Substitutions in an antibody Fv against a bacterial chorismate mutase domain-containing protein

The target was a bacterial chorismate mutase domain-containing protein: MRHQDTLAMLRAELDRIDVEFLAALGARVAVCRSIAHYKREHGVPMMQPHRIGVVQQRAARFAEAVDLDLTFMKRLYDLIIAETCRIEDLIIDADFGGSAA

The starting heavy (HC) and light (LC) variable domains, each numbered sequentially, were: VH: EVQLQESGPSLVKPSQTLSLTCSVTGDSVTKRYWSWIRKFPGNKLEYMGYITNFGNTLYHPSLKSRISITRDTSKNQYYLQLNSVTTEDTATYYCASLRRGVWGAGTTVTVSS VL: DIVLTQSPATLSVTPGDSVSLSCRASQSITLLLHWYQQKSHESPRLLIKYALRSLSGIPSRFSGSGSGTDFTLSINSVETEDFGMYFCQQSYDFPPTFGGGTKLEIK

The two are predicted to dock like this:
Amino acid sequence: MRHQDTLAMLRAELDRIDVEFLAALGARVAVCRSIAHYKREHGVPMMQPHRIGVVQQRAARFAEAVDLDLTFMKRLYDLIIAETCRIEDLIIDADFGGSAA
Amino acid sequence: EVQLQESGPSLVKPSQTLSLTCSVTGDSVTKRYWSWIRKFPGNKLEYMGYITNFGNTLYHPSLKSRISITRDTSKNQYYLQLNSVTTEDTATYYCASLRRGVWGAGTTVTVSS
Amino acid sequence: DIVLTQSPATLSVTPGDSVSLSCRASQSITLLLHWYQQKSHESPRLLIKYALRSLSGIPSRFSGSGSGTDFTLSINSVETEDFGMYFCQQSYDFPPTFGGGTKLEIK
Repeated sequence: MRHQDTLAMLRAELDRIDVEFLAALGARVAVCRSIAHYKREHGVPMMQPHRIGVVQQRAARFAEAVDLDLTFMKRLYDLIIAETCRIEDLIIDADFGGSAA
Repeated sequence: EVQLQESGPSLVKPSQTLSLTCSVTGDSVTKRYWSWIRKFPGNKLEYMGYITNFGNTLYHPSLKSRISITRDTSKNQYYLQLNSVTTEDTATYYCASLRRGVWGAGTTVTVSS
Repeated sequence: DIVLTQSPATLSVTPGDSVSLSCRASQSITLLLHWYQQKSHESPRLLIKYALRSLSGIPSRFSGSGSGTDFTLSINSVETEDFGMYFCQQSYDFPPTFGGGTKLEIK
């Protein structure tokens, strides 16, 4: 009985942490949208490989510090970067769907 | 639907300037980044450069001394000029919105005396 | 410039075969690789963006995989309309570069 209660409490804590993680991801996406709007308004070059390198390197250092698999962390950030690049494409290409109501 | 159509001469003499026009329909040249890309004999593709929605340009370093990309917003067109051409500039030239994956049909330009 | 090396240069198959086309980058480009099809006398057609994402209207037999330096375009059960040239393209760093292409032809 006490072990079943402990597992339920740990799962509830994980659920709470997942809410925070998703909120952070949402906030990251919101900033990326703002960056994309800035790039569109000022004609900034499309490709920013230095920034990708910084983000990847920070993620790798974090994985090492908390003993997470480096391959996992690299793949996770590859996906995050690709999604934010997709969002940037939609914003810089400006008359995508929704604005033409 | 966005459509791109290249136009210009099919034959240019060495040392002359190659000038091509891209006519854009279904979209505005002021709202996108627009590219020129060429395909050499043997199917090698080379990205030449782009013009932004703000009118700024960025060119392939090997072409920087002799390339110009401009636009005319009233005609909804953008242009390629390539100075001092040689036979090595013989290619099929495409205009494109690379981010959207939309390309024109291409126009073949031969540089020959 | 980032070099993309495609292999094989030519792939001869019978309709119904399943095939894989390779693209290798000279450095990591994360997932910033895209696949095009170009048939004779047609403009290039974008199939896959960001290595993994099929565009709307692309047949489900086309799929992309890979990340970093090694990428694959897979065609499950090749159809007669699939014959033509296939190119990969990177958007990691300027200038965008293209692979040399793989010609998919009927055996």

Nothing was measured in the laboratory; all structures and effects on binding were predicted by a model.

The first mutant carried LC Tyr50→Glu. In the starting design, which served as the parent, this CDR-L2 tyrosine lay against target Ala82, Cys85 and Arg86 and hydrogen-bonded to Asp89 and the Cys85 backbone. The substitution was predicted to be deleterious and was dropped. No reliable binding geometry emerged, but glutamate probably sacrificed the ring's packing while bringing a negative charge near target Asp89.

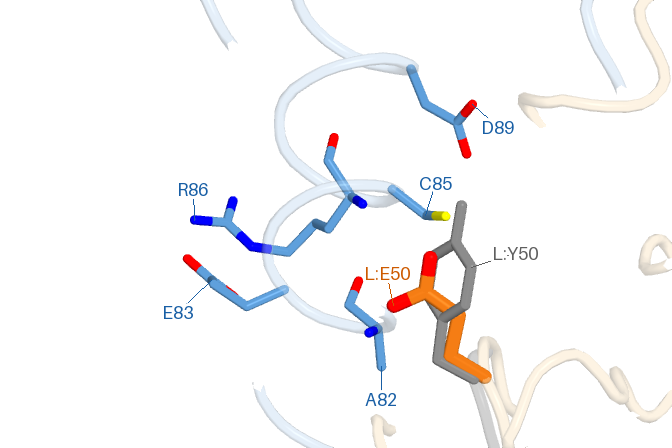
LC Tyr50→Glu, with the old side chain in gray, the new one in orange, and target Ala82, Glu83, Cys85, Arg86 and Asp89 in blue. The close-ups each come from a single predicted structure, whose polar contacts are dashed; some don't hold up in repeat predictions, and the text doesn't count them.

HC Lys31→Thr and HC Arg100→Lys were tried together. Lys31, in CDR-H1, formed a salt bridge with target Asp95, while Arg100, in CDR-H3, rested on target Asp93. The pair was predicted to be neutral, so the parent stayed. Both new residues only grazed the target, but HC Phe54 gained contact with target Arg40 and HC Arg99 with target Asp89, perhaps offsetting the losses.

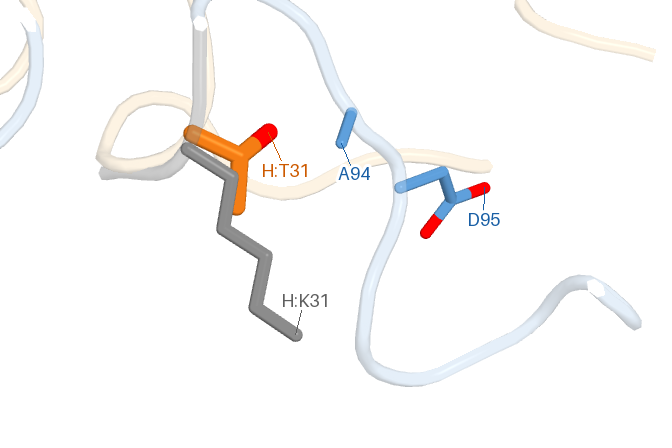
HC Lys31→Thr beside target Ala94 and Asp95.

LC Tyr92→Phe altered a CDR-L3 ring that sat against target Pro49 and Ile52. Its predicted effect was neutral, and it was not kept. Phenylalanine made the same contacts, suggesting that the hydroxyl added little on this nonpolar patch.

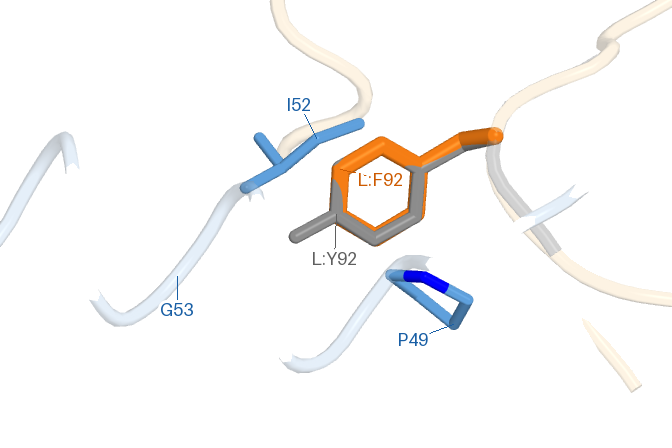
LC Tyr92→Phe with target Pro49, Ile52 and Gly53.

HC Lys31→Arg exchanged the lysine paired with target Asp95 for another basic residue. This too was predicted to be neutral, leaving the parent unchanged. Arginine brushed target Ile92, Asp93 and Phe96 without keeping the salt bridge, and HC Arg99 again settled against target Asp89. The bridge therefore seemed dispensable.

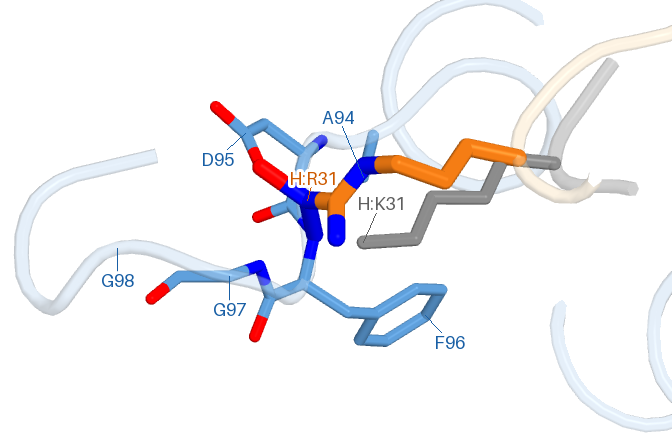
HC Lys31→Arg near the target stretch from Ala94 to Gly98.

The next mutant combined HC Tyr50→Arg in CDR-H2 with LC Asp93→Ser in CDR-L3. The tyrosine had contacted target Met46, and the aspartate target Pro49. The combination was predicted to be deleterious and was set aside. The complex could not be modelled with confidence. A charge may have suited the methionine less well than a ring did, but neither substitution was tested alone.

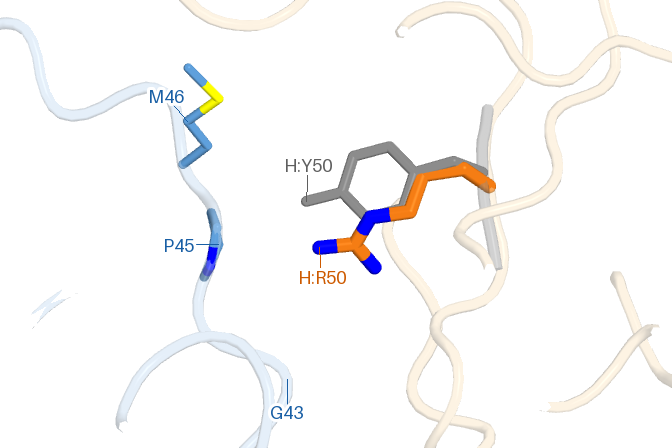
HC Tyr50→Arg with target Gly43, Pro45 and Met46.

LC Tyr50→Val put a small, branched side chain in place of the ring that covered target Ala82, Cys85 and Arg86 and bonded to Asp89. It was predicted to be strongly deleterious and was discarded. Again there was no dependable structure to inspect. Since uncharged valine also fared badly, charge repulsion could not be the whole story here; the tyrosine's reach and hydrogen bonding probably mattered.

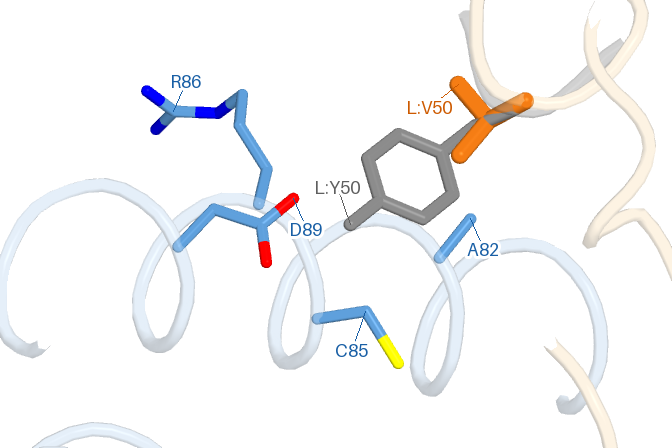
LC Tyr50→Val with target Ala82, Cys85, Arg86 and Asp89.

HC Phe54→Lys changed a CDR-H2 residue that only skimmed target Glu41 and Gly43. Predicted to be beneficial, this mutant became the parent. Lysine lay more closely against both residues, HC Asn56 gained hydrogen bonds to the backbone of target His42 and Gly43, and HC Arg99 packed against target Asp89. A flexible, positive side chain plausibly suited this helix end, with its glutamate and exposed carbonyls, although no salt bridge to the lysine appeared.

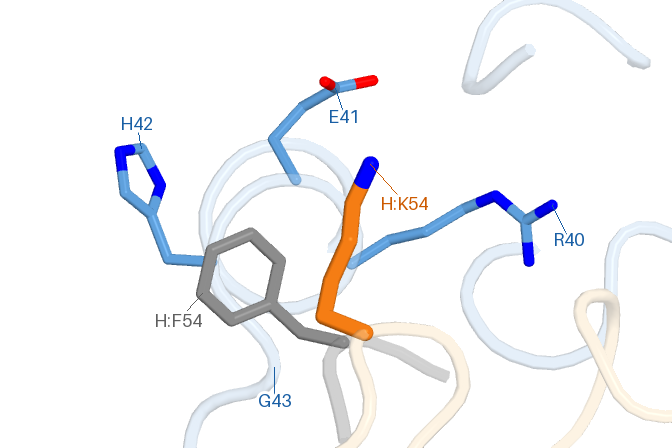
HC Phe54→Lys alongside target Arg40, Glu41, His42 and Gly43.

HC Lys31→Tyr was then paired with HC Leu58→Glu. In the new parent, Lys31 hydrogen-bonded through its backbone to target Arg40, and Leu58, in CDR-H2, had no lasting target contact. The mutant was predicted to be beneficial, and both substitutions were carried forward. Tyr31 kept the backbone bond and spread over target Phe96 and Gly97, while Glu58 lightly touched target Pro45 and Met46. HC Arg99 traded its packing against target Met46 for a hydrogen bond to that residue's backbone. The added aromatic contact was a plausible source of the gain, but this mutant could not separate the two substitutions.

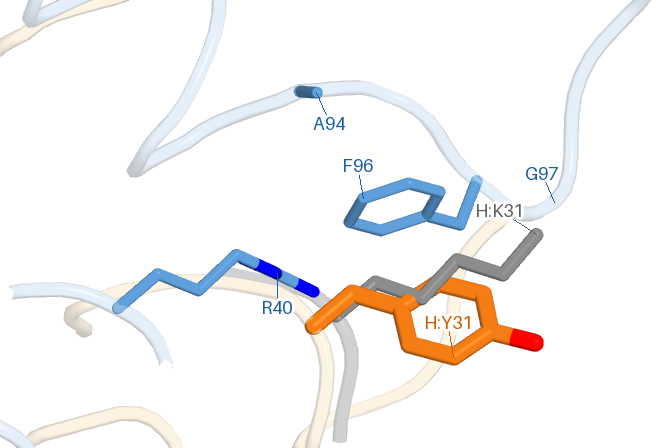
HC Lys31→Tyr with target Arg40, Ala94, Phe96 and Gly97.

HC Ser35→Thr and LC Ser91→Ile enlarged serines in CDR-H1 and CDR-L3 that just reached target Met46 and Met47, respectively. Together they were predicted to be neutral, and neither was retained. Ile91 packed against Met47, whereas Thr35 made no stable contact. HC Leu98 met target Met46 and HC Arg100 bridged to target Asp93, but HC Tyr31, Arg32 and Tyr33 each gave up an interaction. Gains and losses may have cancelled.

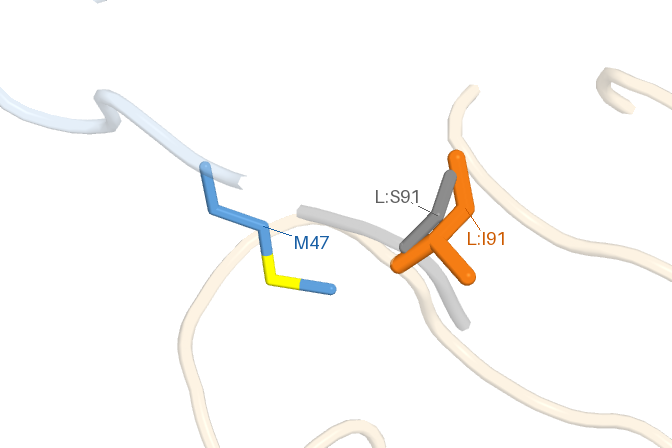
LC Ser91→Ile beside target Met47.

HC Tyr33→Leu replaced a CDR-H1 ring that lay among target Gly43, Val44, Met46 and Ile92 and hydrogen-bonded to the Val44 backbone. The predicted effect was deleterious, so tyrosine stayed. Leucine kept only the Met46 contact and a bond from its own backbone to target Asp93. Shorter and lacking a hydroxyl, it apparently could not span both target segments as the ring had.

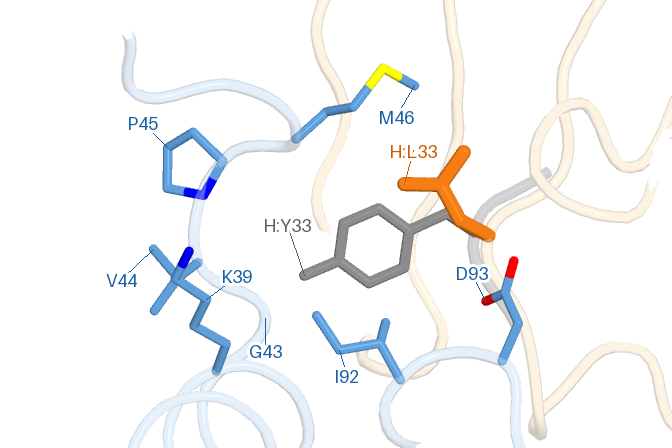
HC Tyr33→Leu among target residues including Gly43, Val44, Met46, Ile92 and Asp93.

LC Leu31→Ile moved the branch point of a CDR-L1 side chain nestled against target Asp78, Leu79 and Ala82. It was predicted to be strongly deleterious and was rejected. Isoleucine touched target Ile81 instead of Leu79, LC Leu32 shifted from target Cys85 to Ile52, and HC Tyr33 and Arg99 lost hydrogen bonds. Branching nearer the backbone may have changed how the whole Fv sat on the target, showing how shape can matter even between isomers.

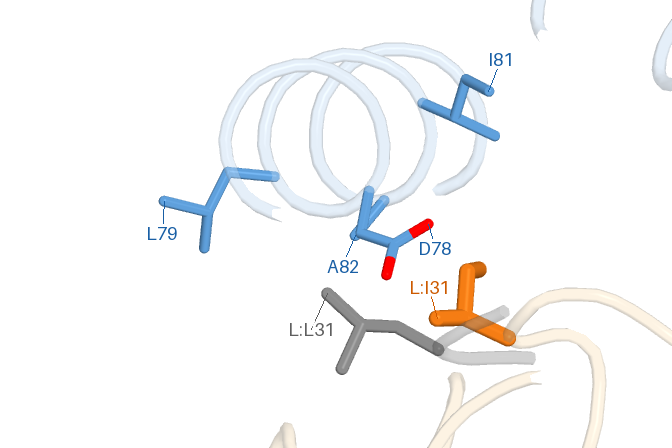
LC Leu31→Ile with target Asp78, Leu79, Ile81 and Ala82.

HC Val29→Ile lengthened a CDR-H1 residue that had no persistent contact with the target. The substitution was predicted to be beneficial and joined the parent. Isoleucine also stayed clear of the target. HC Asp27 gained a hydrogen bond to the backbone of target Phe96, while HC Arg32 and Lys54 lost some contacts. These changes did not clearly explain the gain, though the larger side chain may have adjusted the loop from within.

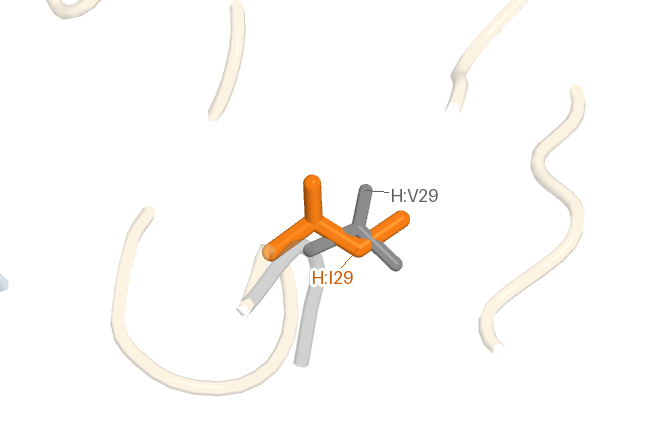
HC Val29→Ile, with no target residue near enough to be drawn.

Another mutant combined HC Tyr50→Thr with LC Tyr50→Glu. The HC tyrosine had packed against target Met46 and bonded to its backbone; the LC tyrosine had covered target Ala82, Cys85 and Arg86 and bonded to Asp89. A strongly deleterious effect was predicted, and the parent stood. Threonine still touched Met46 but lost the hydrogen bond, while glutamate packed only against Ala82 and sat near the like charge of Asp89. The glutamate had been unfavorable alone in an earlier parent and probably contributed; the threonine's share remained uncertain.

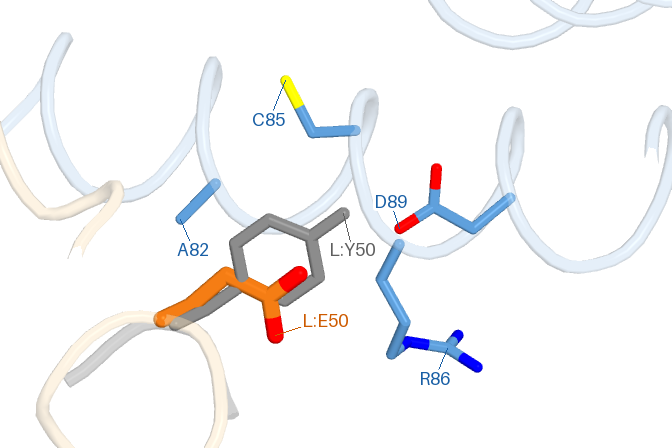
LC Tyr50→Glu facing target Ala82, Cys85, Arg86 and Asp89.

LC Phe94→Lys replaced a CDR-L3 ring in glancing contact with target Met47. This mutant was predicted to be strongly deleterious and was abandoned. Lysine touched Met47 just as lightly, so direct contacts offered no explanation. Elsewhere, LC Tyr92 left target Pro49 and several HC contacts rearranged, hinting that the ring had supported the shape of the binding site.

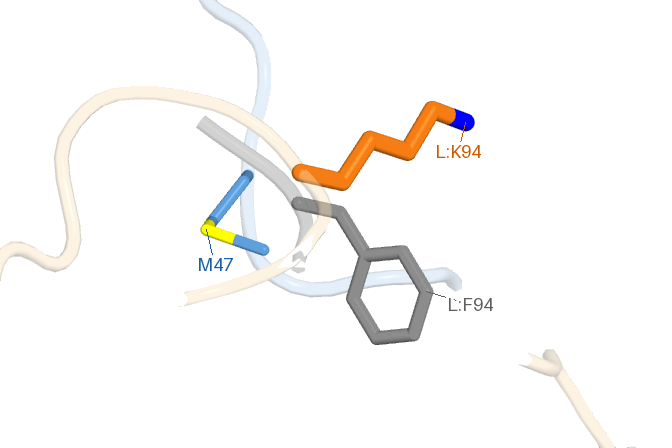
LC Phe94→Lys near target Met47.

HC Tyr31→Arg changed the residue whose ring lay on target Phe96 and Gly97 and whose backbone bonded to target Arg40 and Ala94. It was predicted to be deleterious, and tyrosine was retained. Arginine kept the Arg40 bond and formed a salt bridge with target Asp95, but lost the other contacts. As with the earlier substitutions here, a positive charge seemed to offer little, and ring packing was probably worth more.

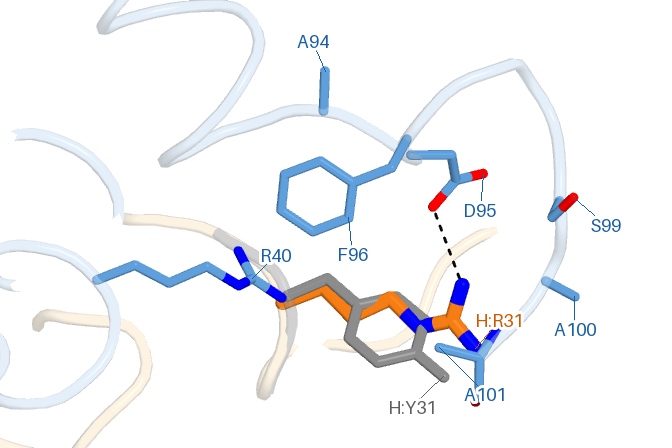
HC Tyr31→Arg with target residues including Arg40, Ala94, Asp95 and Phe96.

The best design carried HC Val29→Ile, Lys31→Tyr, Phe54→Lys and Leu58→Glu, with the LC unchanged. Together these were predicted to be strongly beneficial relative to the start, and the interface was modelled with confidence.

Its sequences were: VH: EVQLQESGPSLVKPSQTLSLTCSVTGDSITYRYWSWIRKFPGNKLEYMGYITNKGNTEYHPSLKSRISITRDTSKNQYYLQLNSVTTEDTATYYCASLRRGVWGAGTTVTVSS VL: DIVLTQSPATLSVTPGDSVSLSCRASQSITLLLHWYQQKSHESPRLLIKYALRSLSGIPSRFSGSGSGTDFTLSINSVETEDFGMYFCQQSYDFPPTFGGGTKLEIK

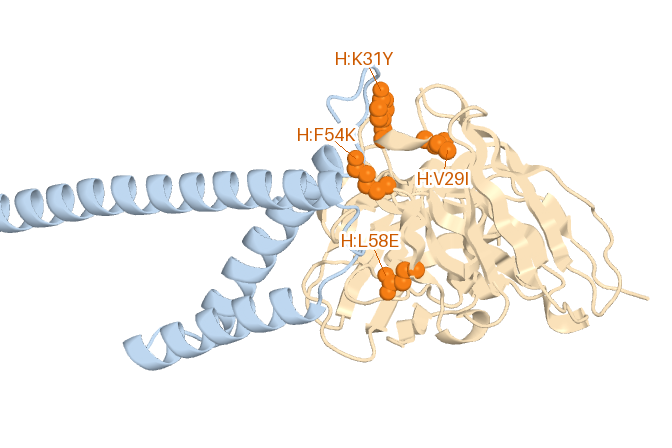
The whole final complex, with the target in pale blue, the binder in pale orange, and side chains that differ from the start as orange spheres.

Against this target, the predictions favored tyrosines that combined packing with hydrogen bonds: LC Tyr50 on the target helix from Ala82 to Asp89, HC Tyr33 between target Val44 and Ile92, HC Tyr31 on target Phe96 and Gly97, and, less certainly, HC Tyr50 on target Met46. They also favored leucine at LC position 31 and lysine at HC position 54, and accepted either tyrosine or phenylalanine at LC position 92. Basic residues (LC Lys49 and HC Arg32, Arg99 and Arg100) met the acidic patch of target Asp89, Asp93 and Asp95, though none was varied alone. HC Ile29 and LC Phe94 were preferred despite little or no direct contact. The predictions argued against shrinking the key tyrosines, placing an acid near target Asp89, using isoleucine at LC position 31, or trading the rings at HC position 31 and LC position 94 for positive charges.